# Stepwise Changes to an Antibody Fv against YceD

The target is the large ribosomal RNA subunit accumulation protein YceD from Chromatiales; the sequence shown may be one domain of it.

Target sequence: MLEPKAFAARGLRVCVETPLREWARLAAVDEAGDVSAQRVRVDVRFQPDANGAPLLEGEIGFRLGCLCQRCLEPLALDLVARPKLFFGAGNELGPSAAAAGFEHCEPEPGVTLRQLLEDEALLSIPVFPVHERSEDCGTLADELAALEPADGGQKSSSPFAVLAELKRKN

Starting antibody Fv, heavy chain (H:) then light chain (L:), each numbered sequentially: VH: EVQLVESGGGLVQPGGSLRLSCAASGFDIYVSWMHWVRQAPGKGLEWVASIYLIKNIKYYADSVKGRFTISADTSKNTAYLQMNSLRAEDTAVYYCARSRLLMGLYFQYWGQGTLVTVSS VL: DIQMTQSPSSLSASVGDRVTITCRASQSIYNQLAWYQQKPGKAPKLLIYSASSLQSGVPSRFSGSRSGTDFTLTISSLQPEDFATYYCQQYLGFPLTFGQGTKVEIK

Predicted starting complex, target first:
Amino acid sequence: MLEPKAFAARGLRVCVETPLREWARLAAVDEAGDVSAQRVRVDVRFQPDANGAPLLEGEIGFRLGCLCQRCLEPLALDLVARPKLFFGAGNELGPSAAAAGFEHCEPEPGVTLRQLLEDEALLSIPVFPVHERSEDCGTLADELAALEPADGGQKSSSPFAVLAELKRKN
Amino acid sequence: EVQLVESGGGLVQPGGSLRLSCAASGFDIYVSWMHWVRQAPGKGLEWVASIYLIKNIKYYADSVKGRFTISADTSKNTAYLQMNSLRAEDTAVYYCARSRLLMGLYFQYWGQGTLVTVSS
Amino acid sequence: DIQMTQSPSSLSASVGDRVTITCRASQSIYNQLAWYQQKPGKAPKLLIYSASSLQSGVPSRFSGSRSGTDFTLTISSLQPEDFATYYCQQYLGFPLTFGQGTKVEIK
Repeated sequence: MLEPKAFAARGLRVCVETPLREWARLAAVDEAGDVSAQRVRVDVRFQPDANGAPLLEGEIGFRLGCLCQRCLEPLALDLVARPKLFFGAGNELGPSAAAAGFEHCEPEPGVTLRQLLEDEALLSIPVFPVHERSEDCGTLADELAALEPADGGQKSSSPFAVLAELKRKN
Repeated sequence: EVQLVESGGGLVQPGGSLRLSCAASGFDIYVSWMHWVRQAPGKGLEWVASIYLIKNIKYYADSVKGRFTISADTSKNTAYLQMNSLRAEDTAVYYCARSRLLMGLYFQYWGQGTLVTVSS
Repeated sequence: DIQMTQSPSSLSASVGDRVTITCRASQSIYNQLAWYQQKPGKAPKLLIYSASSLQSGVPSRFSGSRSGTDFTLTISSLQPEDFATYYCQQYLGFPLTFGQGTKVEIK
């Protein structure tokens, strides 16, 4: 049971590492990967703000197997979600906390901490994951690089990147 | 077993509205791309719309943009296509399809289709 | 938008024939192409993804290949159940687009 006020009053810290397979929705994203060896690392803390309103922040680290959307070769995608959640009344989220990246959270009744953290982890997954650097892609990346103009001033480096830019405007 | 079951097709007059449903089982639509693809009688396949529920990202074919809305209800594991201002050229069998979230936007699983006829 | 041009639009073949269907993309789509089989009154069925990868449960007589923007679906020895319409589909980007289809008929 998620009880943000009580947890913040205690300064509850959750620092655990569990198998990916125990995170049902997160594991479902990695349908082709090896979920038996993958771990989810959680280090999050509840603390009160200056007015006693509950805050949650920390990190959720995990790895998913997927296909790079640039080269369609296997990619081990390393992700870190960094939740910053404010559980007070929505009008009590101050400008300083908002500038620090805290967002108001109003969890449904009966939501567990596991479910909350899993939703934050899911939000960290990129829509179109790619290898961090284009040279880490296989032969498809070489084909993408060959399509790039020699001009150093152009923003677009590939047909896929151009299409992704257009999709983001929608 | 993965299964997609469309419903809600029928006969409707031009300018009318219809809502299609796609009930999914064997997977969680929240962690999937869900799509609608249509096929006019005797014609080829045409992609209509896609949704990525985690970030509520939606895409539409130009032929339906502004008239159709893709949506979903995760509690029912069901995707929807709300079709407004229907035209004769919207007459087709409408298929629901699924892609894995991170594995490319090809349609691994298809429903059986539901027929929409727009006729005056 | 990326157009997919399929050829031929139809063909007649006998059981045991080698059948080749081609699909050309209007721009580079790399290997982001799928092939589908559709029988009358049925939903399409995925055969090939990533240009050349065989979907689980699809017979090994089906194969796919790529040369630049040209993609080929090959059926090495046509069987009675292979008489159907075949579609290619690009998934490099939206809008997702299909070829016009190739109907394979009994000679």

Every structure and every effect on binding described here was computed from predicted models; none was measured in a laboratory.

1. The first candidate carried the swap L:p.Phe94Leu, in the third light-chain loop (CDR-L3). It was predicted to bind about as well as the starting design, which stayed the working design. L:Phe94 had only grazed target Phe128, and L:Leu94 held no steady contact. The pose moved: H:Val31 gained packing on target Arg25, while H:Trp33 lost target Phe128 and H:Leu102 lost its backbone hydrogen bond to target Gln69. Since the original ring made so little contact, trimming it probably cost little.

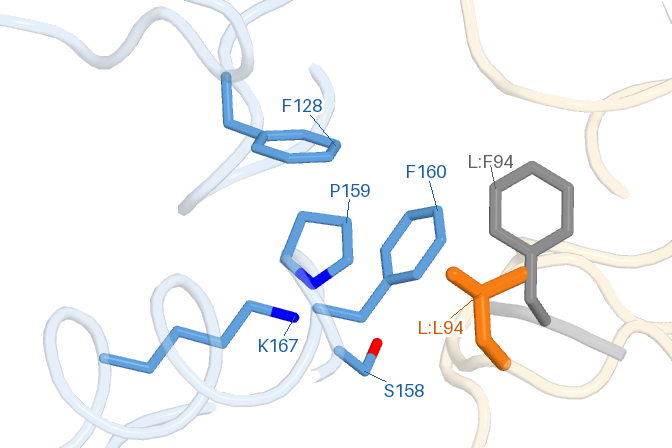
Close-up of L:p.Phe94Leu, with the old side chain in gray, the new one in orange and target residues, including Phe128 and Pro159, in blue. In every panel, a dashed line is a polar contact in that particular model; the text follows the consensus of the predictions, so the two can differ.

2. Next came H:p.Tyr30Lys, in the first heavy-chain loop (CDR-H1). This swap was predicted to weaken binding, so the working design was unchanged. H:Tyr30 had packed against target Arg25 and Leu122; with lysine there, the model gave no trustworthy placement. A likely reason is charge: lysine puts a positive group beside the positive Arg25 and gives up the aromatic ring.

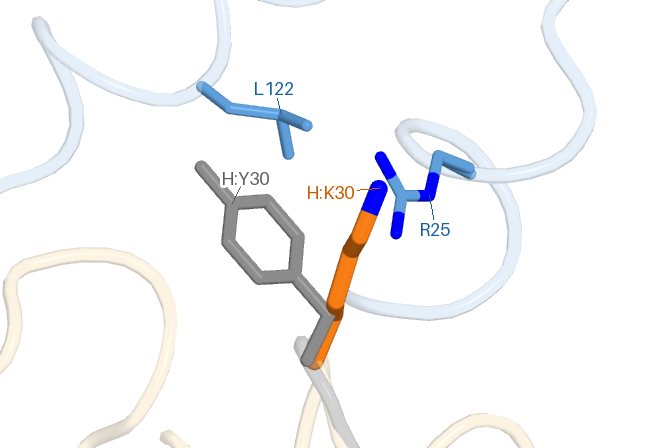
H:p.Tyr30Lys laid onto the earlier design's pose, near target Arg25 and Leu122.

3. The third candidate tested L:p.Leu92Tyr, in CDR-L3. Its expected affinity was level with that of the working design, and the swap was not kept. Neither L:Leu92 nor L:Tyr92 held a steady contact with the target. The pose shifted, letting H:Ile57 pack on target Val127 and the side chain of L:Gln32 bond to the backbone of target Arg70, while L:Asn31 came away from target Leu72. The larger aromatic group apparently found no partner of its own.

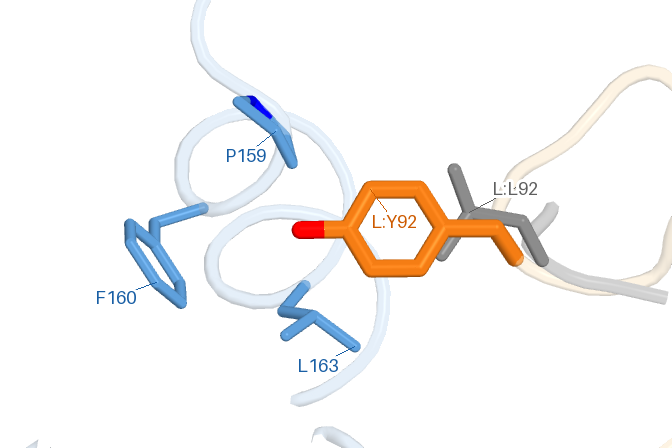
Close-up of L:p.Leu92Tyr, with target Pro159, Phe160 and Leu163.

4. H:p.Leu102Ile followed, in the third heavy-chain loop (CDR-H3). The modelled interface deteriorated, and H:Leu102 stayed. That leucine had packed on target Val29, Cys66, Ile125 and Pro129, and its backbone had bonded to target Gln69. The isoleucine version had no reliable pose. The two side chains are equally greasy and equal in size, so the difference may lie in shape: isoleucine branches closer to the backbone.

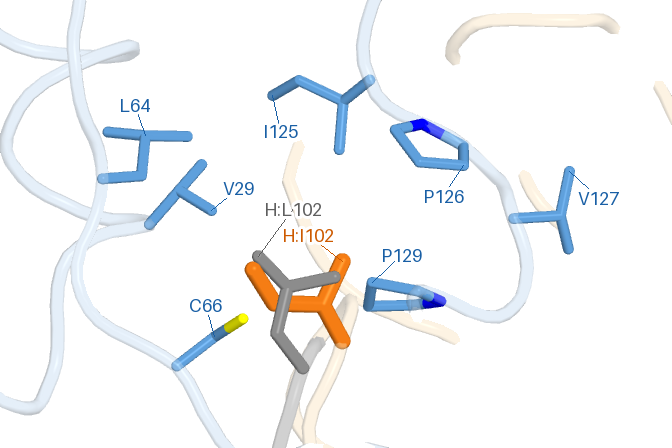
Close-up of H:p.Leu102Ile, with target Val29, Cys66, Ile125 and Pro129 among the residues drawn.

5. The swap in the fifth candidate was H:p.Lys55Phe, in the second heavy-chain loop (CDR-H2). It was predicted to bind far worse, and was dropped. H:Lys55 had packed on target Leu123 and Val127, and its side chain had formed a hydrogen bond to the backbone of target Ile125. The phenylalanine variant could not be placed with confidence. One inference is that a bulky, rigid ring fits poorly where a slender, flexible chain had lain.

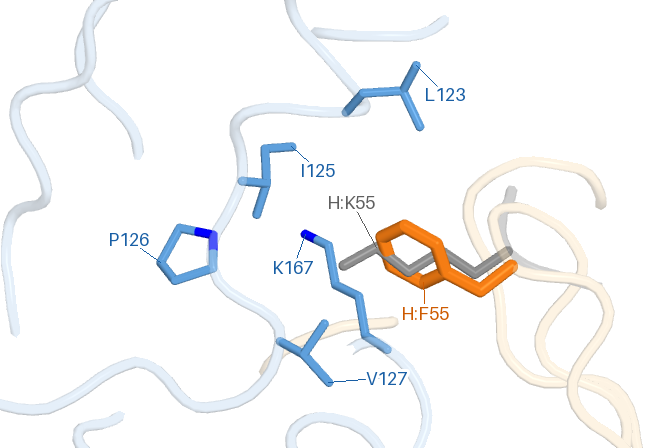
Close-up of H:p.Lys55Phe, with target Leu123, Ile125 and Val127 among the residues drawn.

6. In CDR-H3, H:p.Leu101Asn was tried next. The result was a large predicted loss of binding, and the working design kept its leucine. H:Leu101 had packed on target Val29, a nonpolar residue; for H:Asn101 no dependable pose emerged. Asparagine is polar, and it probably makes a poor partner for valine's hydrocarbon surface.

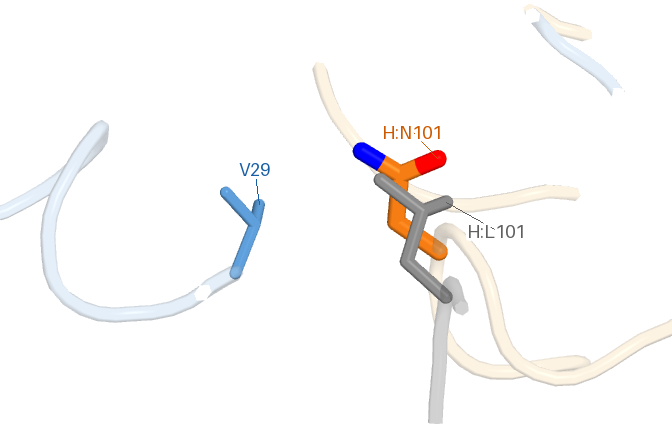
Close-up of H:p.Leu101Asn, beside target Val29.

7. Four swaps then came together: H:p.Asp28Asn and H:p.Tyr30Arg in CDR-H1, with H:p.Arg98His and H:p.Arg100Ile in CDR-H3. The combination was expected to reduce affinity greatly, and none of it was carried forward. Before the change, H:Asp28 had paired in a salt bridge with target Arg25, H:Tyr30 had packed on Arg25 and Leu122, and H:Arg98 and H:Arg100 had both formed salt bridges with target Glu31. Afterwards all four positions lacked a confident placement. Loss of opposite-charge pairing is a plausible cause, but the share owed to each swap is unknown.

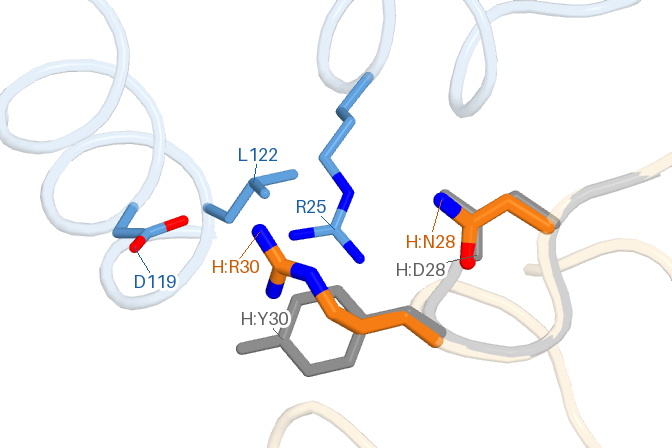
H:p.Tyr30Arg and H:p.Asp28Asn laid onto the earlier design's pose, near target Arg25, Asp119 and Leu122.

8. Another group of four followed: H:p.Ile54Tyr in CDR-H2, and H:p.Arg98Thr, H:p.Leu102Gly and H:p.Leu105Ile in CDR-H3. Again binding was predicted to be much weaker, leaving the working design as it was. H:Ile54 had packed on target Leu122 and Leu123, H:Arg98 had paired with Glu31, H:Leu102 had held its broad nonpolar contact, and H:Leu105 had only brushed target Phe128. No trustworthy pose remained for the new residues. Glycine has no side chain to fill the space leucine had occupied, which may have contributed, though the swaps cannot be separated.

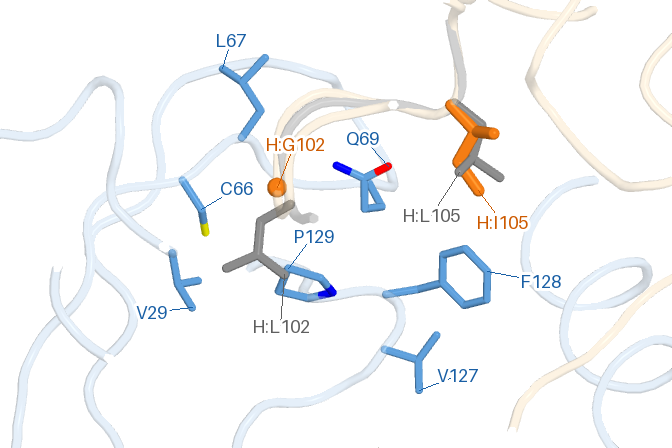
H:p.Leu102Gly and H:p.Leu105Ile laid onto the earlier design's pose, with target Val29, Cys66, Gln69 and Phe128 among the residues drawn.

9. The ninth candidate had one swap, H:p.Tyr59Ile, in CDR-H2. It was predicted to bind better, and became the working design. The local change was small: H:Tyr59 had lightly touched target Lys167, and H:Ile59 lightly touched target Leu166. Elsewhere, L:Phe94 gained packing on target Val162, while L:Asn31 lost target Leu72. These modest exchanges do not clearly explain the gain.

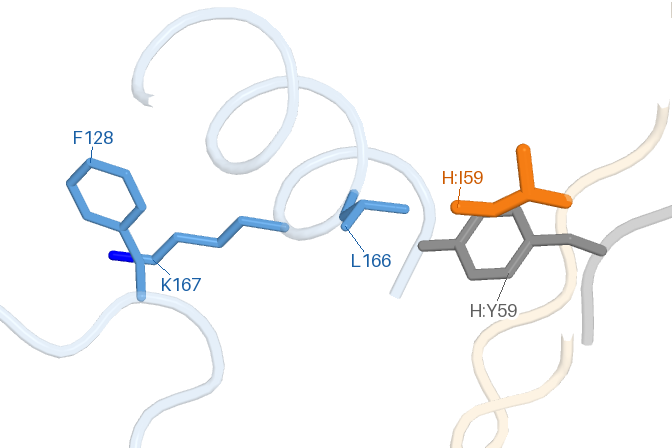
Close-up of H:p.Tyr59Ile, with target Phe128, Leu166 and Lys167.

10. To that design was added L:p.Tyr91Phe, in CDR-L3. The swap was predicted to strengthen binding, and it was kept. L:Tyr91 had held no steady contact, whereas L:Phe91 packed on target Leu72. L:Asn31 also packed there and bonded through its side chain to the backbone of target Cys71, and the side chain of L:Gln32 bonded to the backbone of Gln69. L:Phe94 lost Val162. Phenylalanine lacks tyrosine's polar hydroxyl, which may suit it better to a leucine.

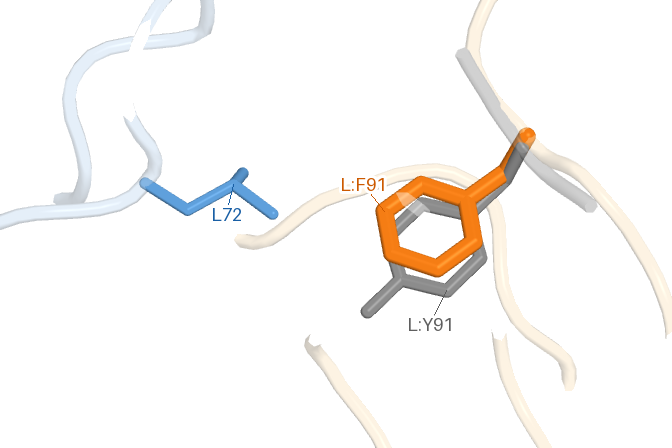
Close-up of L:p.Tyr91Phe, with target Leu72.

11. L:p.Tyr30Gly, in the first light-chain loop (CDR-L1), was the next swap. Predicted binding was essentially unchanged, so L:Tyr30 remained. The tyrosine had packed on target Leu144 and Pro159; the glycine only grazed Leu140 and Leu144. L:Asn31 lost both its bond to Cys71 and its packing on Leu72, yet H:Lys55 gained packing on Leu123 and L:Ser28 on target Leu147. Those new contacts may have made up for the missing ring.

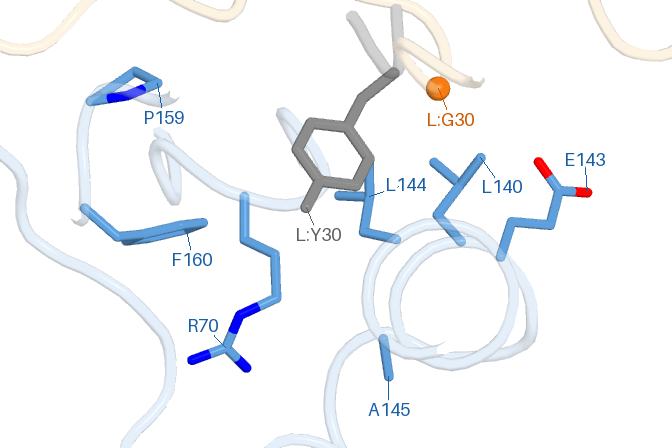
Close-up of L:p.Tyr30Gly, with target Leu140, Leu144 and Pro159 among the residues drawn.

12. The twelfth candidate replaced a CDR-H2 aromatic residue through H:p.Tyr52His. The modelled interface improved, and the histidine joined the working design. Both H:Tyr52 and H:His52 packed on target Val127. Around them, H:Trp33 gained packing on Val127, H:Lys55 gained packing on Leu123, and the backbone of H:Gly104 bonded to Gln69. Histidine's smaller ring may have let its neighbors settle closer, but the contacts do not prove it.

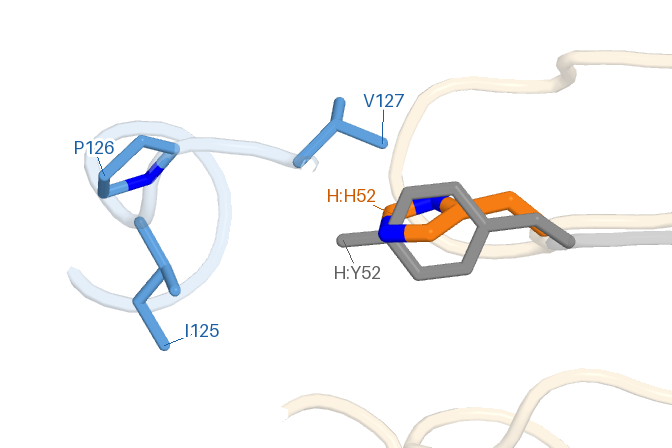
Close-up of H:p.Tyr52His, with target Ile125, Pro126 and Val127.

13. Four swaps were made at once: H:p.Ile59Tyr in CDR-H2, H:p.Gln108Asp in CDR-H3, L:p.Gln32His in CDR-L1 and L:p.Leu92Arg in CDR-L3. Together they were expected to enhance affinity, and all four were carried forward, restoring the original tyrosine at H:59. H:Ile59 had packed on Leu166; H:Tyr59 packed on target Lys169 and bonded through its side chain to the backbone of Leu166. L:Leu92 had packed on Pro159; L:Arg92 packed on Val162 and bonded through its side chain to the backbone of Arg70 and Pro159. L:His32 kept its side-chain bond to the backbone of Gln69 and its packing on Leu72, but lost the bond at Arg70. Position H:108 touched nothing steadily before or after. The pose also shifted, and the backbone of H:Lys58 gained a bond to target Asn170. The added polar groups may have helped, but no single swap can be credited.

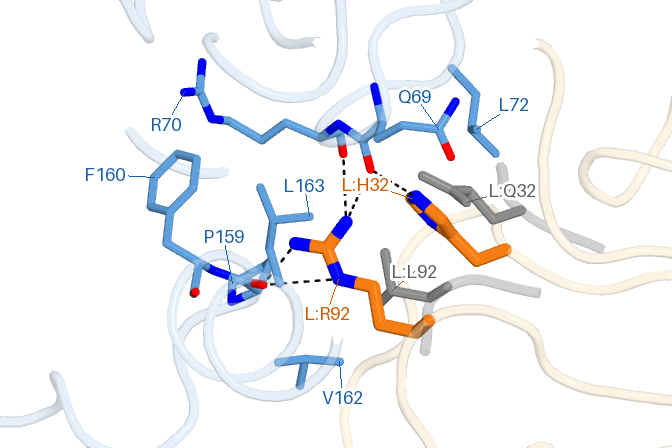
Close-up of L:p.Leu92Arg and L:p.Gln32His, with target Gln69, Arg70, Leu72 and Pro159 among the residues drawn.

14. H:p.Val31Ile, in CDR-H1, came next. It was predicted to make no real difference, and H:Val31 stayed. The valine had packed on target Arg25, Val29 and Leu122; the isoleucine kept all three and added target Ala28. Meanwhile, the backbone bond from H:Lys58 to Asn170 disappeared. The extra carbon probably brought only a small contact, perhaps offset by that loss.

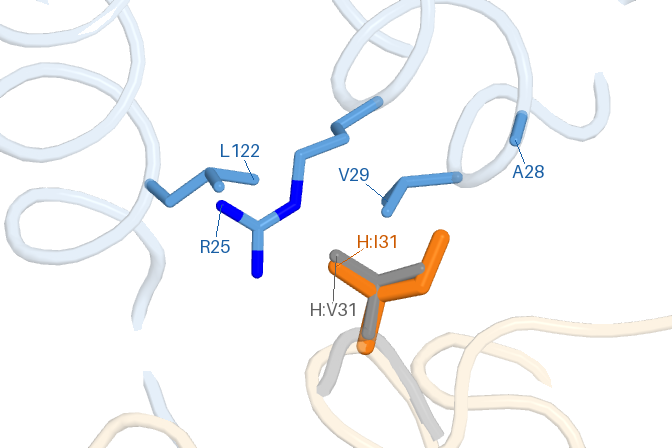
Close-up of H:p.Val31Ile, with target Arg25, Ala28, Val29 and Leu122.

15. The fifteenth candidate took up position L:92 again, with L:p.Arg92Ala. Its predicted binding matched that of the working design, which kept the arginine. Alanine gave up the side-chain bonds to the backbone of Arg70 and Pro159 and only skimmed Val162. H:Arg100 gained packing on Glu31, while H:Lys58 again lost its bond to Asn170. The arginine's bonds therefore seem to add little to the prediction.

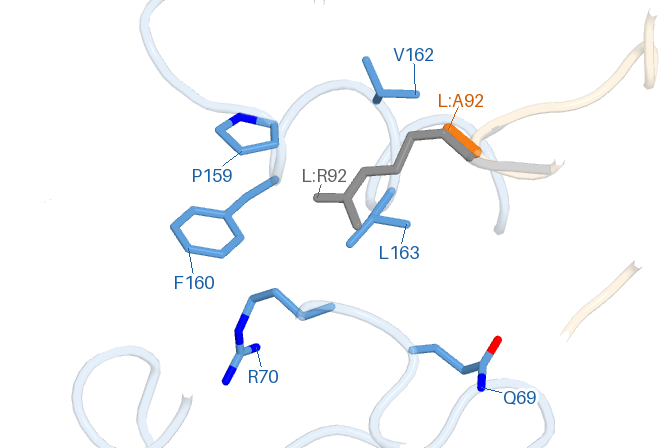
Close-up of L:p.Arg92Ala, with target Arg70, Pro159 and Val162 among the residues drawn.

16. Position H:55 was also revisited, with H:p.Lys55Leu. No meaningful change in binding was predicted, and the lysine was retained. H:Lys55 had packed on Leu123 and Val127, with side-chain bonds to the backbone of Leu123 and Ile125; H:Leu55 packed on Leu123 alone. H:Leu102 gained Ile125 and Pro129, but H:Lys58, H:Tyr59 and L:Tyr30 each lost a contact. Leucine's nonpolar chain suits Leu123, which may partly offset the lost bonds.

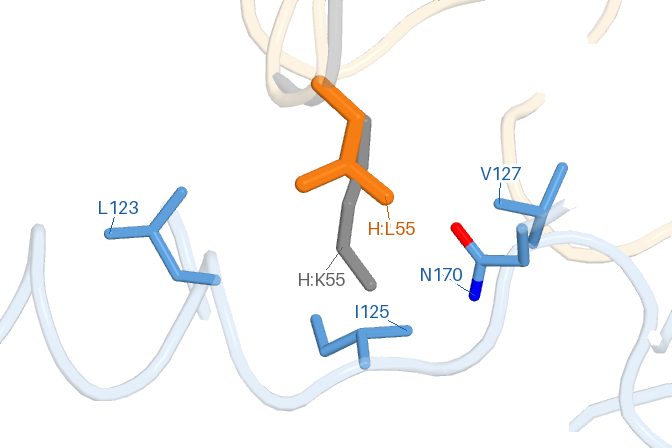
Close-up of H:p.Lys55Leu, with target Leu123, Ile125, Val127 and Asn170.

The overall best was the thirteenth candidate, predicted to bind far better than the starting design. It differed from the start by H:p.Tyr52His, H:p.Gln108Asp, L:p.Gln32His, L:p.Tyr91Phe and L:p.Leu92Arg.

Final design, heavy chain then light chain: VH: EVQLVESGGGLVQPGGSLRLSCAASGFDIYVSWMHWVRQAPGKGLEWVASIHLIKNIKYYADSVKGRFTISADTSKNTAYLQMNSLRAEDTAVYYCARSRLLMGLYFDYWGQGTLVTVSS VL: DIQMTQSPSSLSASVGDRVTITCRASQSIYNHLAWYQQKPGKAPKLLIYSASSLQSGVPSRFSGSRSGTDFTLTISSLQPEDFATYYCQQFRGFPLTFGQGTKVEIK

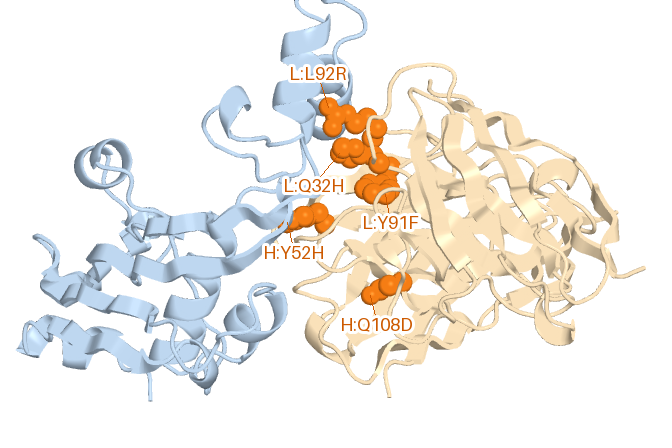
The whole final complex, with the target in pale blue, the binder in pale orange and the side chains that differ from the start as orange spheres.

For this target, the predictions favor a heavy chain that presents a nonpolar surface edged with well-placed charge. In CDR-H3, leucine is favored at H:101, against Val29, and at H:102, near Leu64 and Cys66; asparagine at the first and even isoleucine at the second were predicted to do harm. In CDR-H1, an aromatic residue is favored at H:30 and lysine is best avoided beside Arg25, while valine and isoleucine look interchangeable at H:31. In CDR-H2, H:55 accepts lysine or leucine but not phenylalanine, and histidine is preferred to tyrosine at H:52.

Charge pairing, from H:Asp28 to Arg25 and from H:Arg100 to Glu31, looks worth keeping, although those residues were changed only within a group. On the light chain, phenylalanine at L:91 is favored against Leu72. Positions L:30, L:92 and L:94 appear forgiving, since large changes there made little predicted difference. H:59 remains open: isoleucine scored well alone, and tyrosine returned only alongside three other swaps.